Interviewer: The target is the protein component of ribonuclease P from Prochlorococcus marinus, and the binder is a 64-residue minibinder.

Target sequence: MVLPKHMRLKGHRCFDFIYKEGSRFYSSSMVLRVTDANKKPQVKGKQSKTRHSIKCAISISNKVSKKSVTRNKLRRLFHHHLSLRLSNMACDNEIWAFISLKPSCMKNPDSTLLKECDKLLTKAGITK

Starting binder sequence: DDDDDDEFLMAFLDYFLDELEEVPKKEKRRAVEEAIEFFRKTGKNEELVRFAVRRMRDALKRHQ

Co-folded model of the target and the binder:
Amino acid sequence: MVLPKHMRLKGHRCFDFIYKEGSRFYSSSMVLRVTDANKKPQVKGKQSKTRHSIKCAISISNKVSKKSVTRNKLRRLFHHHLSLRLSNMACDNEIWAFISLKPSCMKNPDSTLLKECDKLLTKAGITK
Amino acid sequence: DDDDDDEFLMAFLDYFLDELEEVPKKEKRRAVEEAIEFFRKTGKNEELVRFAVRRMRDALKRHQ
């Protein structure tokens, strides 16, 4: 399963901004980088009705596993989980989140990885 | 920290290469060229940038 279109981070500009402005949250198995896409000087007047949402991406490097089957399985696992947790959240601002898995994630079962992900999302203020 | 920056750029490369398969065929070249430009403007580690550029160009060839 892939992320719904409205949740996908697209284009290098998103990554440039996350690189420059993103807050970093670490666990033993992954790094979460988060930025508020609306950090630019705020338009003082009320914008048109805007639904703010969370856009996310996950990176799973060859260092995690050289087998593409393994990396694709992890990607689908996290896409499904992130979709369930975040796809319908209403946020005050548009949030961009980038998750990269560390090689150490292979030491942990899937449920532990998803619990780590949830803890990082809570630390970042994305979830309760 | 420069190591965190390099790790981020490598994570972005991996993400981009996976997403490139989903990009429409006639848009793949433009997507690769834009990503290469990002790496060249952003990367301070020239070996990392050269590696990333090579990987992206090789991926584009495989889709041609």

What does the site look like?

Designer: The structures are all predictions, and every effect on binding is a computed judgement of the modelled interface, with nothing measured. The site spans target strands bearing Arg24, Arg33, Ala57, Ser59 and Phe98, helices bearing His12, Phe15, Tyr19, Arg71 and Arg75, and loop residues such as Leu9. The binder's first helix makes most of the contacts, with help from its second.

Interviewer: In that first helix, Ala11 rests against the target's Phe98 and makes a backbone hydrogen bond to Ser59. Does Ala11Ile favour binding or disfavour it?

Designer: The prediction disfavours it. The mutant has no reliable pose, so I can't describe its contacts. Isoleucine may be too bulky where the helix lies so close to the target.

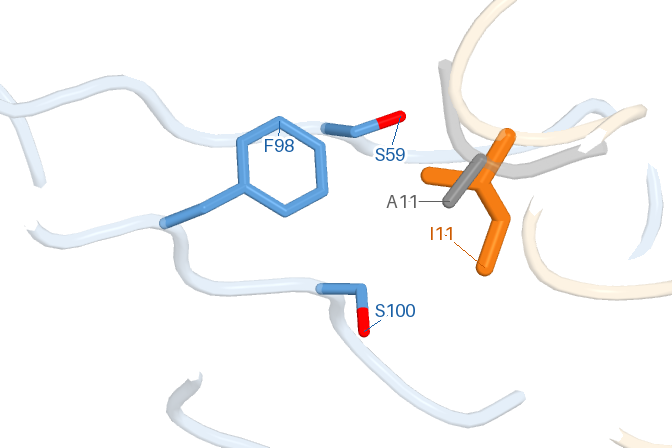
Ala11Ile near target Ser59, Phe98 and Ser100, with the old side chain gray, the new one orange and target residues blue. Throughout, dashed lines are the polar contacts of just the one model drawn; some don't hold up in repeat predictions, and the text doesn't count them.

Interviewer: What consequence does Ala11Leu have, at the same spot beside target Ser59 and Phe98?

Designer: Predicted binding becomes weaker, again without a trustworthy pose. Leucine branches farther from the backbone and suits helices better, which suggests the trouble is size more than shape.

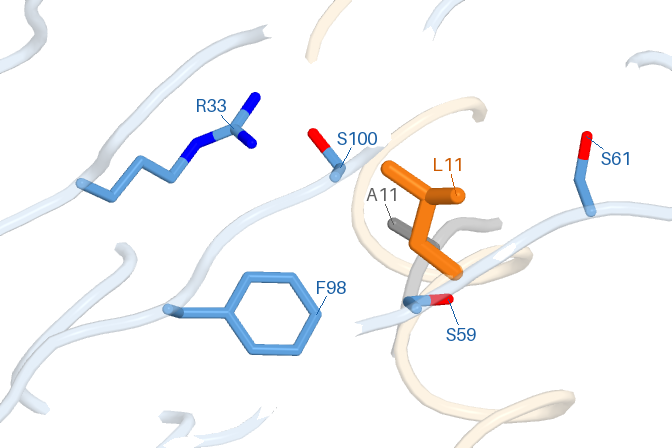
Ala11Leu with target Arg33, Ser59, Ser61, Phe98 and Ser100.

Interviewer: Arg55, in the binder's third helix, only grazes the target's Asn62. Does Arg55Lys make a better or a worse binder?

Designer: Neither; it stays comparable in the prediction. Lysine keeps the charge and has no lasting target contact, so probably little was at stake. The parent sequence keeps arginine.

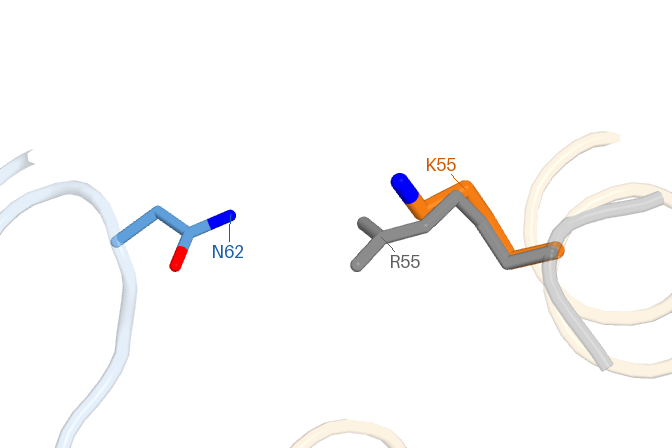
Arg55Lys beside target Asn62.

Interviewer: Glu34, in the binder's second helix, just brushes the target's His12. How does Glu34Phe affect the thermodynamic favourability of binding?

Designer: It is essentially unaffected, as computed. The new ring lies against His12, but an added contact need not bring a net gain. Glu34 stays.

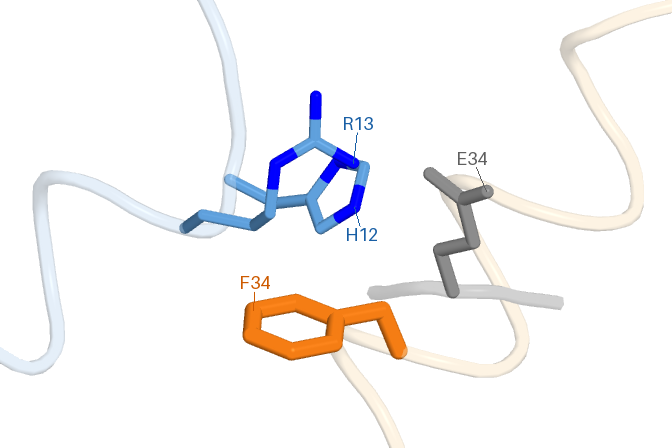
Glu34Phe with target His12 and Arg13.

Interviewer: Back to the binder's Ala11, against target Ser59 and Phe98. Does Ala11Val favour binding?

Designer: It is predicted to disfavour it, and the pose is uncertain. Valine is the smallest of these replacements, so I infer that there is little room beyond alanine's methyl group.

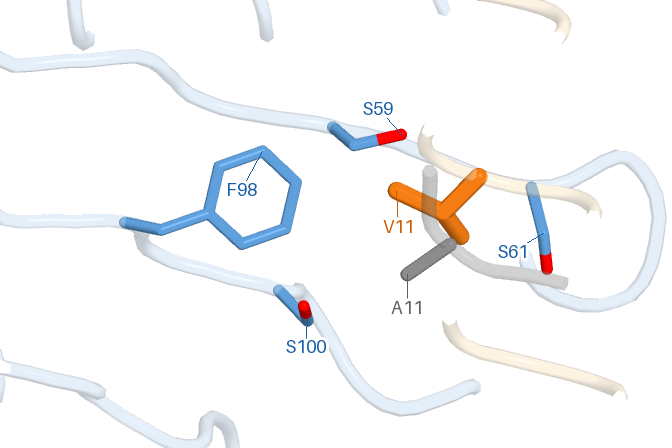
Ala11Val with target Ser59, Ser61, Phe98 and Ser100.

Interviewer: The binder's Phe12, in the first helix, lies against the target's His12 and Phe15. What follows from Phe12Tyr?

Designer: Predicted binding becomes much stronger, and this mutant is the new parent sequence. Tyrosine keeps the ring contacts and adds a hydrogen bond to His12, which plausibly fixes the helix in place. Elsewhere, binder Tyr15 gains a backbone hydrogen bond to target Ser59, and binder Asp18 a salt bridge to Arg71. Binder Asp4 loses its backbone hydrogen bond to Arg33, and Asp5 its salt bridge to Arg24.

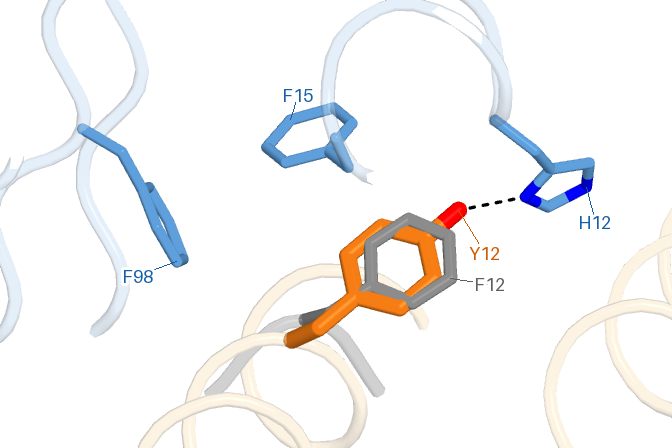
Phe12Tyr with target His12, Phe15 and Phe98.

Interviewer: Phe38, in the binder's second helix, now sits against target His12 and Asp16. Is the Phe38Met mutant a better or a worse binder?

Designer: A far worse one, by prediction. Methionine reaches His12 but not Asp16. Although binder Asp4 regains its bond to Arg33, the hydrogen bonds from binder Asp5 to Tyr19 and Tyr15 to Ser59 go. A flexible chain probably braces this patch less well than a flat ring.

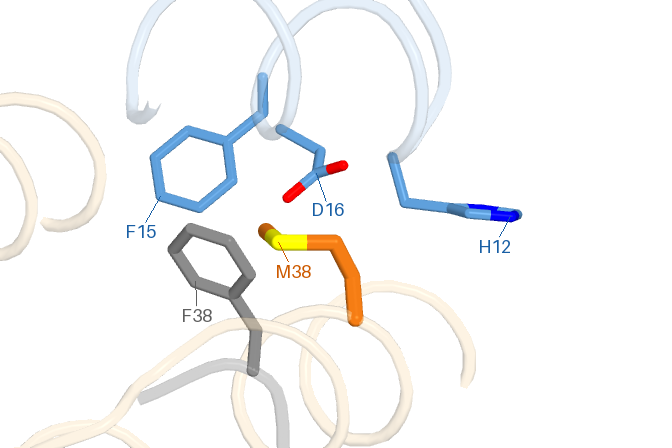
Phe38Met with target His12, Phe15 and Asp16.

Interviewer: The binder's Tyr12 touches target Phe15 and His12, hydrogen bonding to the latter. What does Tyr12Trp do to the favourability of binding?

Designer: It goes down sharply in the calculation. Tryptophan keeps Phe15 but loses His12, and the binder shifts, giving up its contacts from Asp4 to Arg24, Tyr15 to Ser59 and Asp18 to Arg71. The larger ring seems unable to fit as tyrosine does, and it lacks the hydroxyl.

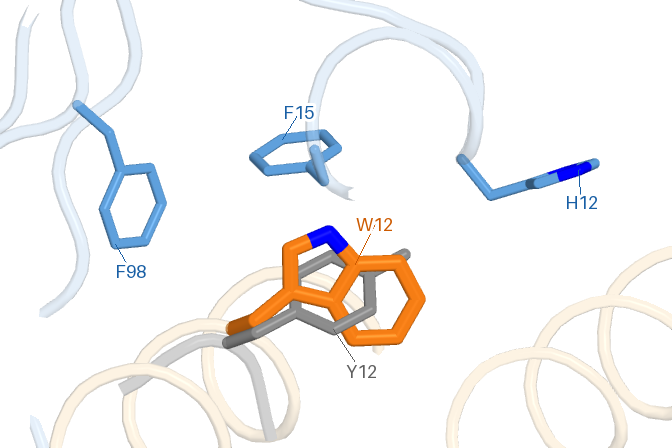
Tyr12Trp with target His12, Phe15 and Phe98.

Interviewer: The binder's Tyr15, also in the first helix, contacts target Phe15, Ala57, Ser59 and Phe98. It hydrogen bonds to Leu9's backbone, besides its backbone bond to Ser59. Does Tyr15Leu favour binding or disfavour it?

Designer: The prediction strongly disfavours it, and no dependable pose emerges. Leucine lacks both the ring to fill that hydrophobic space and the hydroxyl to reach Leu9. Either loss could be responsible.

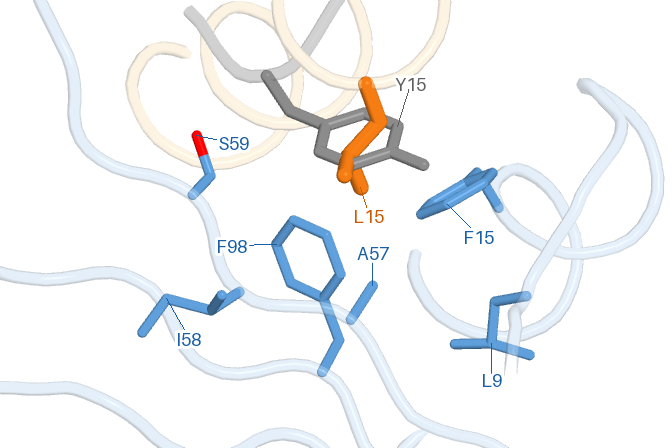
Tyr15Leu with target Leu9, Phe15, Ala57, Ile58, Ser59 and Phe98.

Interviewer: Next along the binder, Phe16 has no persistent contact with the target. What consequence does Phe16Tyr have?

Designer: Binding is expected to become stronger, and the substitution joins the parent sequence. Tyr16 settles against target His12. No hydrogen bond appears, so the benefit may come from its slightly longer reach.

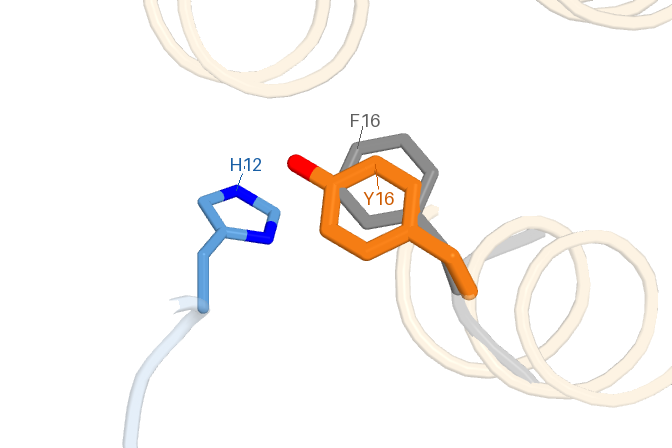
Phe16Tyr beside target His12.

Interviewer: The binder's Glu34 still only skims target His12. Does Glu34Tyr make a better or a worse binder?

Designer: A much worse one, as modelled. Tyrosine lies against His12, as phenylalanine did without harm, so the contacts don't explain it. The parent sequence has since gained Tyr12 and Tyr16 around that histidine. Crowding is possible, but I can't separate it from an effect of the hydroxyl.

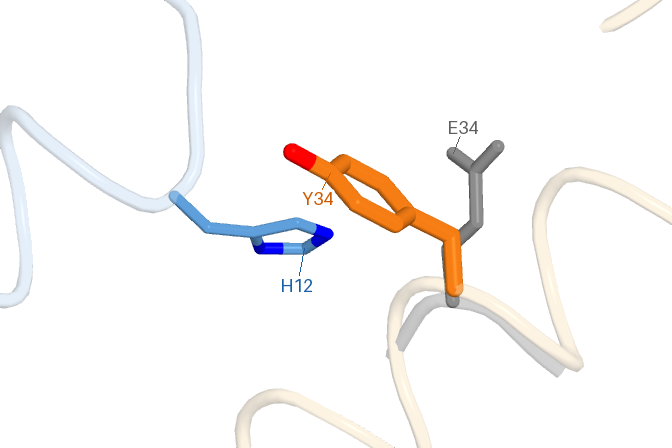
Glu34Tyr beside target His12.

Interviewer: Ala31, in the binder's second helix, makes no regular target contact. How does Ala31Asp affect the favourability of binding?

Designer: The computed favourability falls steeply. Aspartate scarcely reaches target His12. Binder Asp5 recovers its salt bridge to Arg24 and Asp14 gains a hydrogen bond to Ser61, but the links from binder Tyr15 to Ser59 and Asp18 to Arg71 disappear. Aspartate is charged and a poor helix former, so it may disturb how the binder's helices sit together.

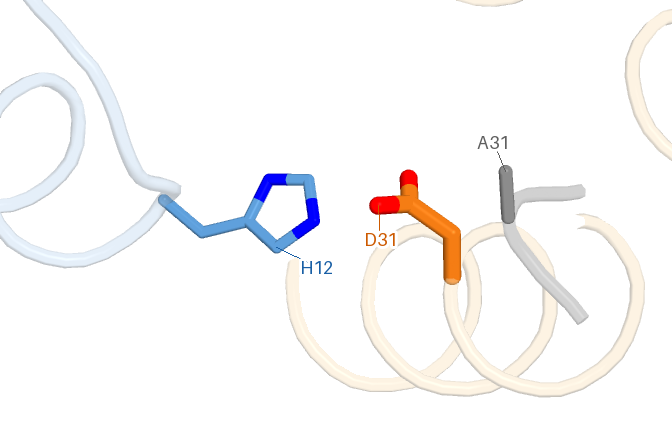
Ala31Asp beside target His12.

Interviewer: Glu7, in the binder's first helix, makes only glancing contact with target Arg33. Does Glu7Leu favour binding?

Designer: It is predicted to disfavour it heavily, leaving no credible pose. So light a contact hardly accounts for that, though a negative charge near the arginine may matter more than the contact suggests.

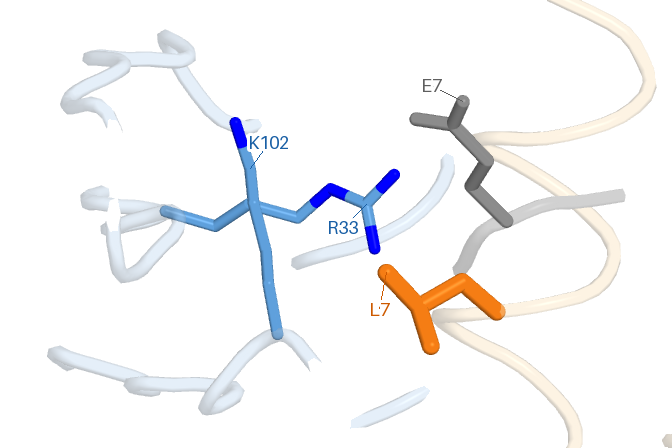
Glu7Leu with target Arg33 and Lys102.

Interviewer: Its neighbour in the binder, Phe8, nestles among target Phe15, Tyr19, Arg33 and Phe98. What is the consequence of Phe8Tyr?

Designer: None to speak of; predicted binding is about the same. Tyrosine hydrogen bonds to Phe15's backbone and trades packing on that residue for Ile18, while binder Asp4 gains a salt bridge to Arg33. The new bonds may only repay the cost of taking a hydroxyl out of water. Phe8 stays.

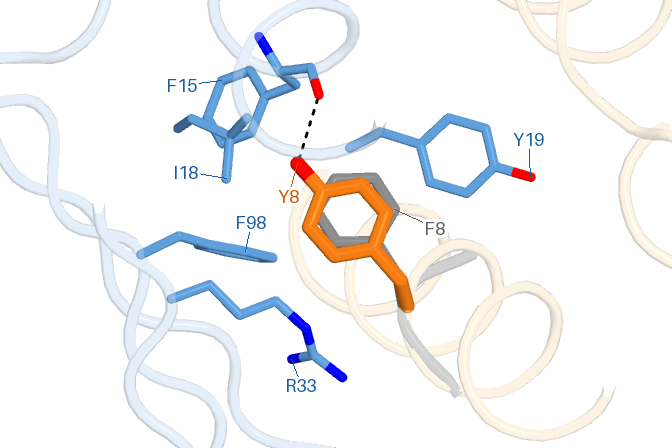
Phe8Tyr with target Phe15, Ile18, Tyr19, Arg33 and Phe98.

Interviewer: Lys44, in a binder loop, lightly touches target Tyr19. Is Lys44Val a better or a worse binder?

Designer: A worse one, according to the prediction. Valine has no stable target contact, although binder Asp14 picks up a hydrogen bond to Ser61. The contacts offer little explanation; perhaps a branched hydrophobic residue suits this loop poorly.

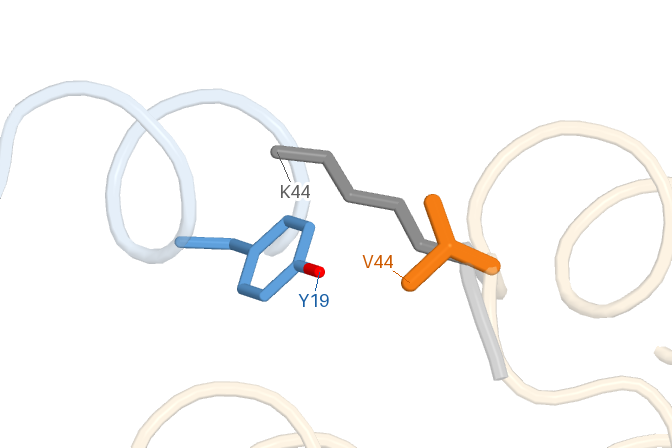
Lys44Val beside target Tyr19.

Interviewer: Asp5, near the start of the binder's first helix, rests on target Tyr19. How does Asp5Arg affect the thermodynamic favourability of binding?

Designer: It goes up in the prediction, and the substitution is kept. Arginine also rests on Tyr19. Binder Asp4 gains a salt bridge to Arg33, while binder Thr42 loses touch with Tyr19. That bridge also appeared with Phe8Tyr without a benefit, so the gain may owe more to arginine suiting an aromatic ring, or easing repulsion within the binder's acidic opening stretch.

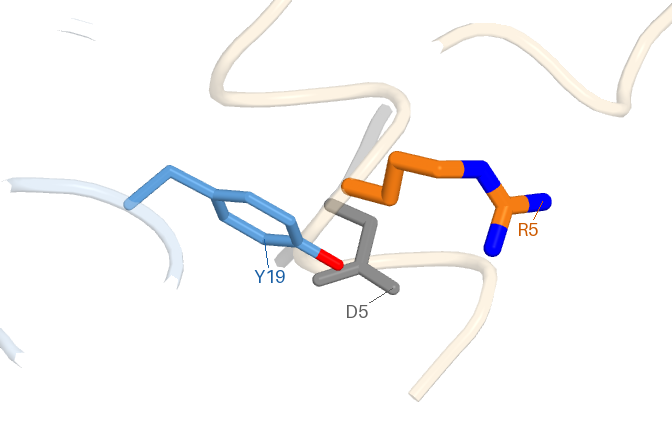
Asp5Arg beside target Tyr19.

Interviewer: Which design comes out best overall?

Designer: The one combining Phe12Tyr, Phe16Tyr and Asp5Arg. It is predicted to bind far better than the starting design, with a confidently modelled interface.

Final binder sequence: DDDDRDEFLMAYLDYYLDELEEVPKKEKRRAVEEAIEFFRKTGKNEELVRFAVRRMRDALKRHQ

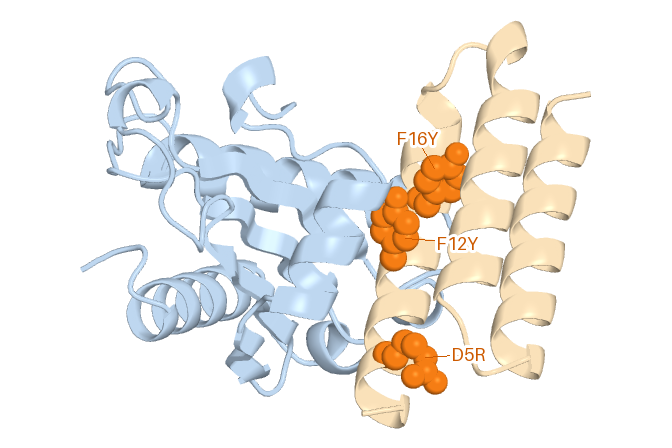
The whole final complex, with the target pale blue, the binder pale orange and side chains that differ from the start as orange spheres.

Interviewer: What does this target want from a binder?

Designer: The predictions favour a helix that lays aromatic rings on the target's Phe15 and Phe98, with a small residue, Ala11, where it passes closest to Ser59. Binder position 8 accepts phenylalanine or tyrosine. Position 15 favours tyrosine, reaching the backbone of target Leu9, and so does position 12, hydrogen bonding to target His12. The binder's Tyr16 and Phe38 complete the packing around that histidine.

Around this core, the predictions favour acidic binder residues facing the target's arginines: Asp4 with Arg24 and Arg33, Glu7 with Arg33, and Asp18 with Arg71 and Arg75, though only Glu7 is tested by substitution. Against target Tyr19, they prefer arginine to aspartate at binder position 5.

They argue against larger side chains at binder position 11, tryptophan at 12, and trading the rings at 15 and 38 for leucine and methionine. They also discourage leucine at 7, aspartate at 31, tyrosine at 34 and valine at 44, so a position with little target contact is not necessarily free to change.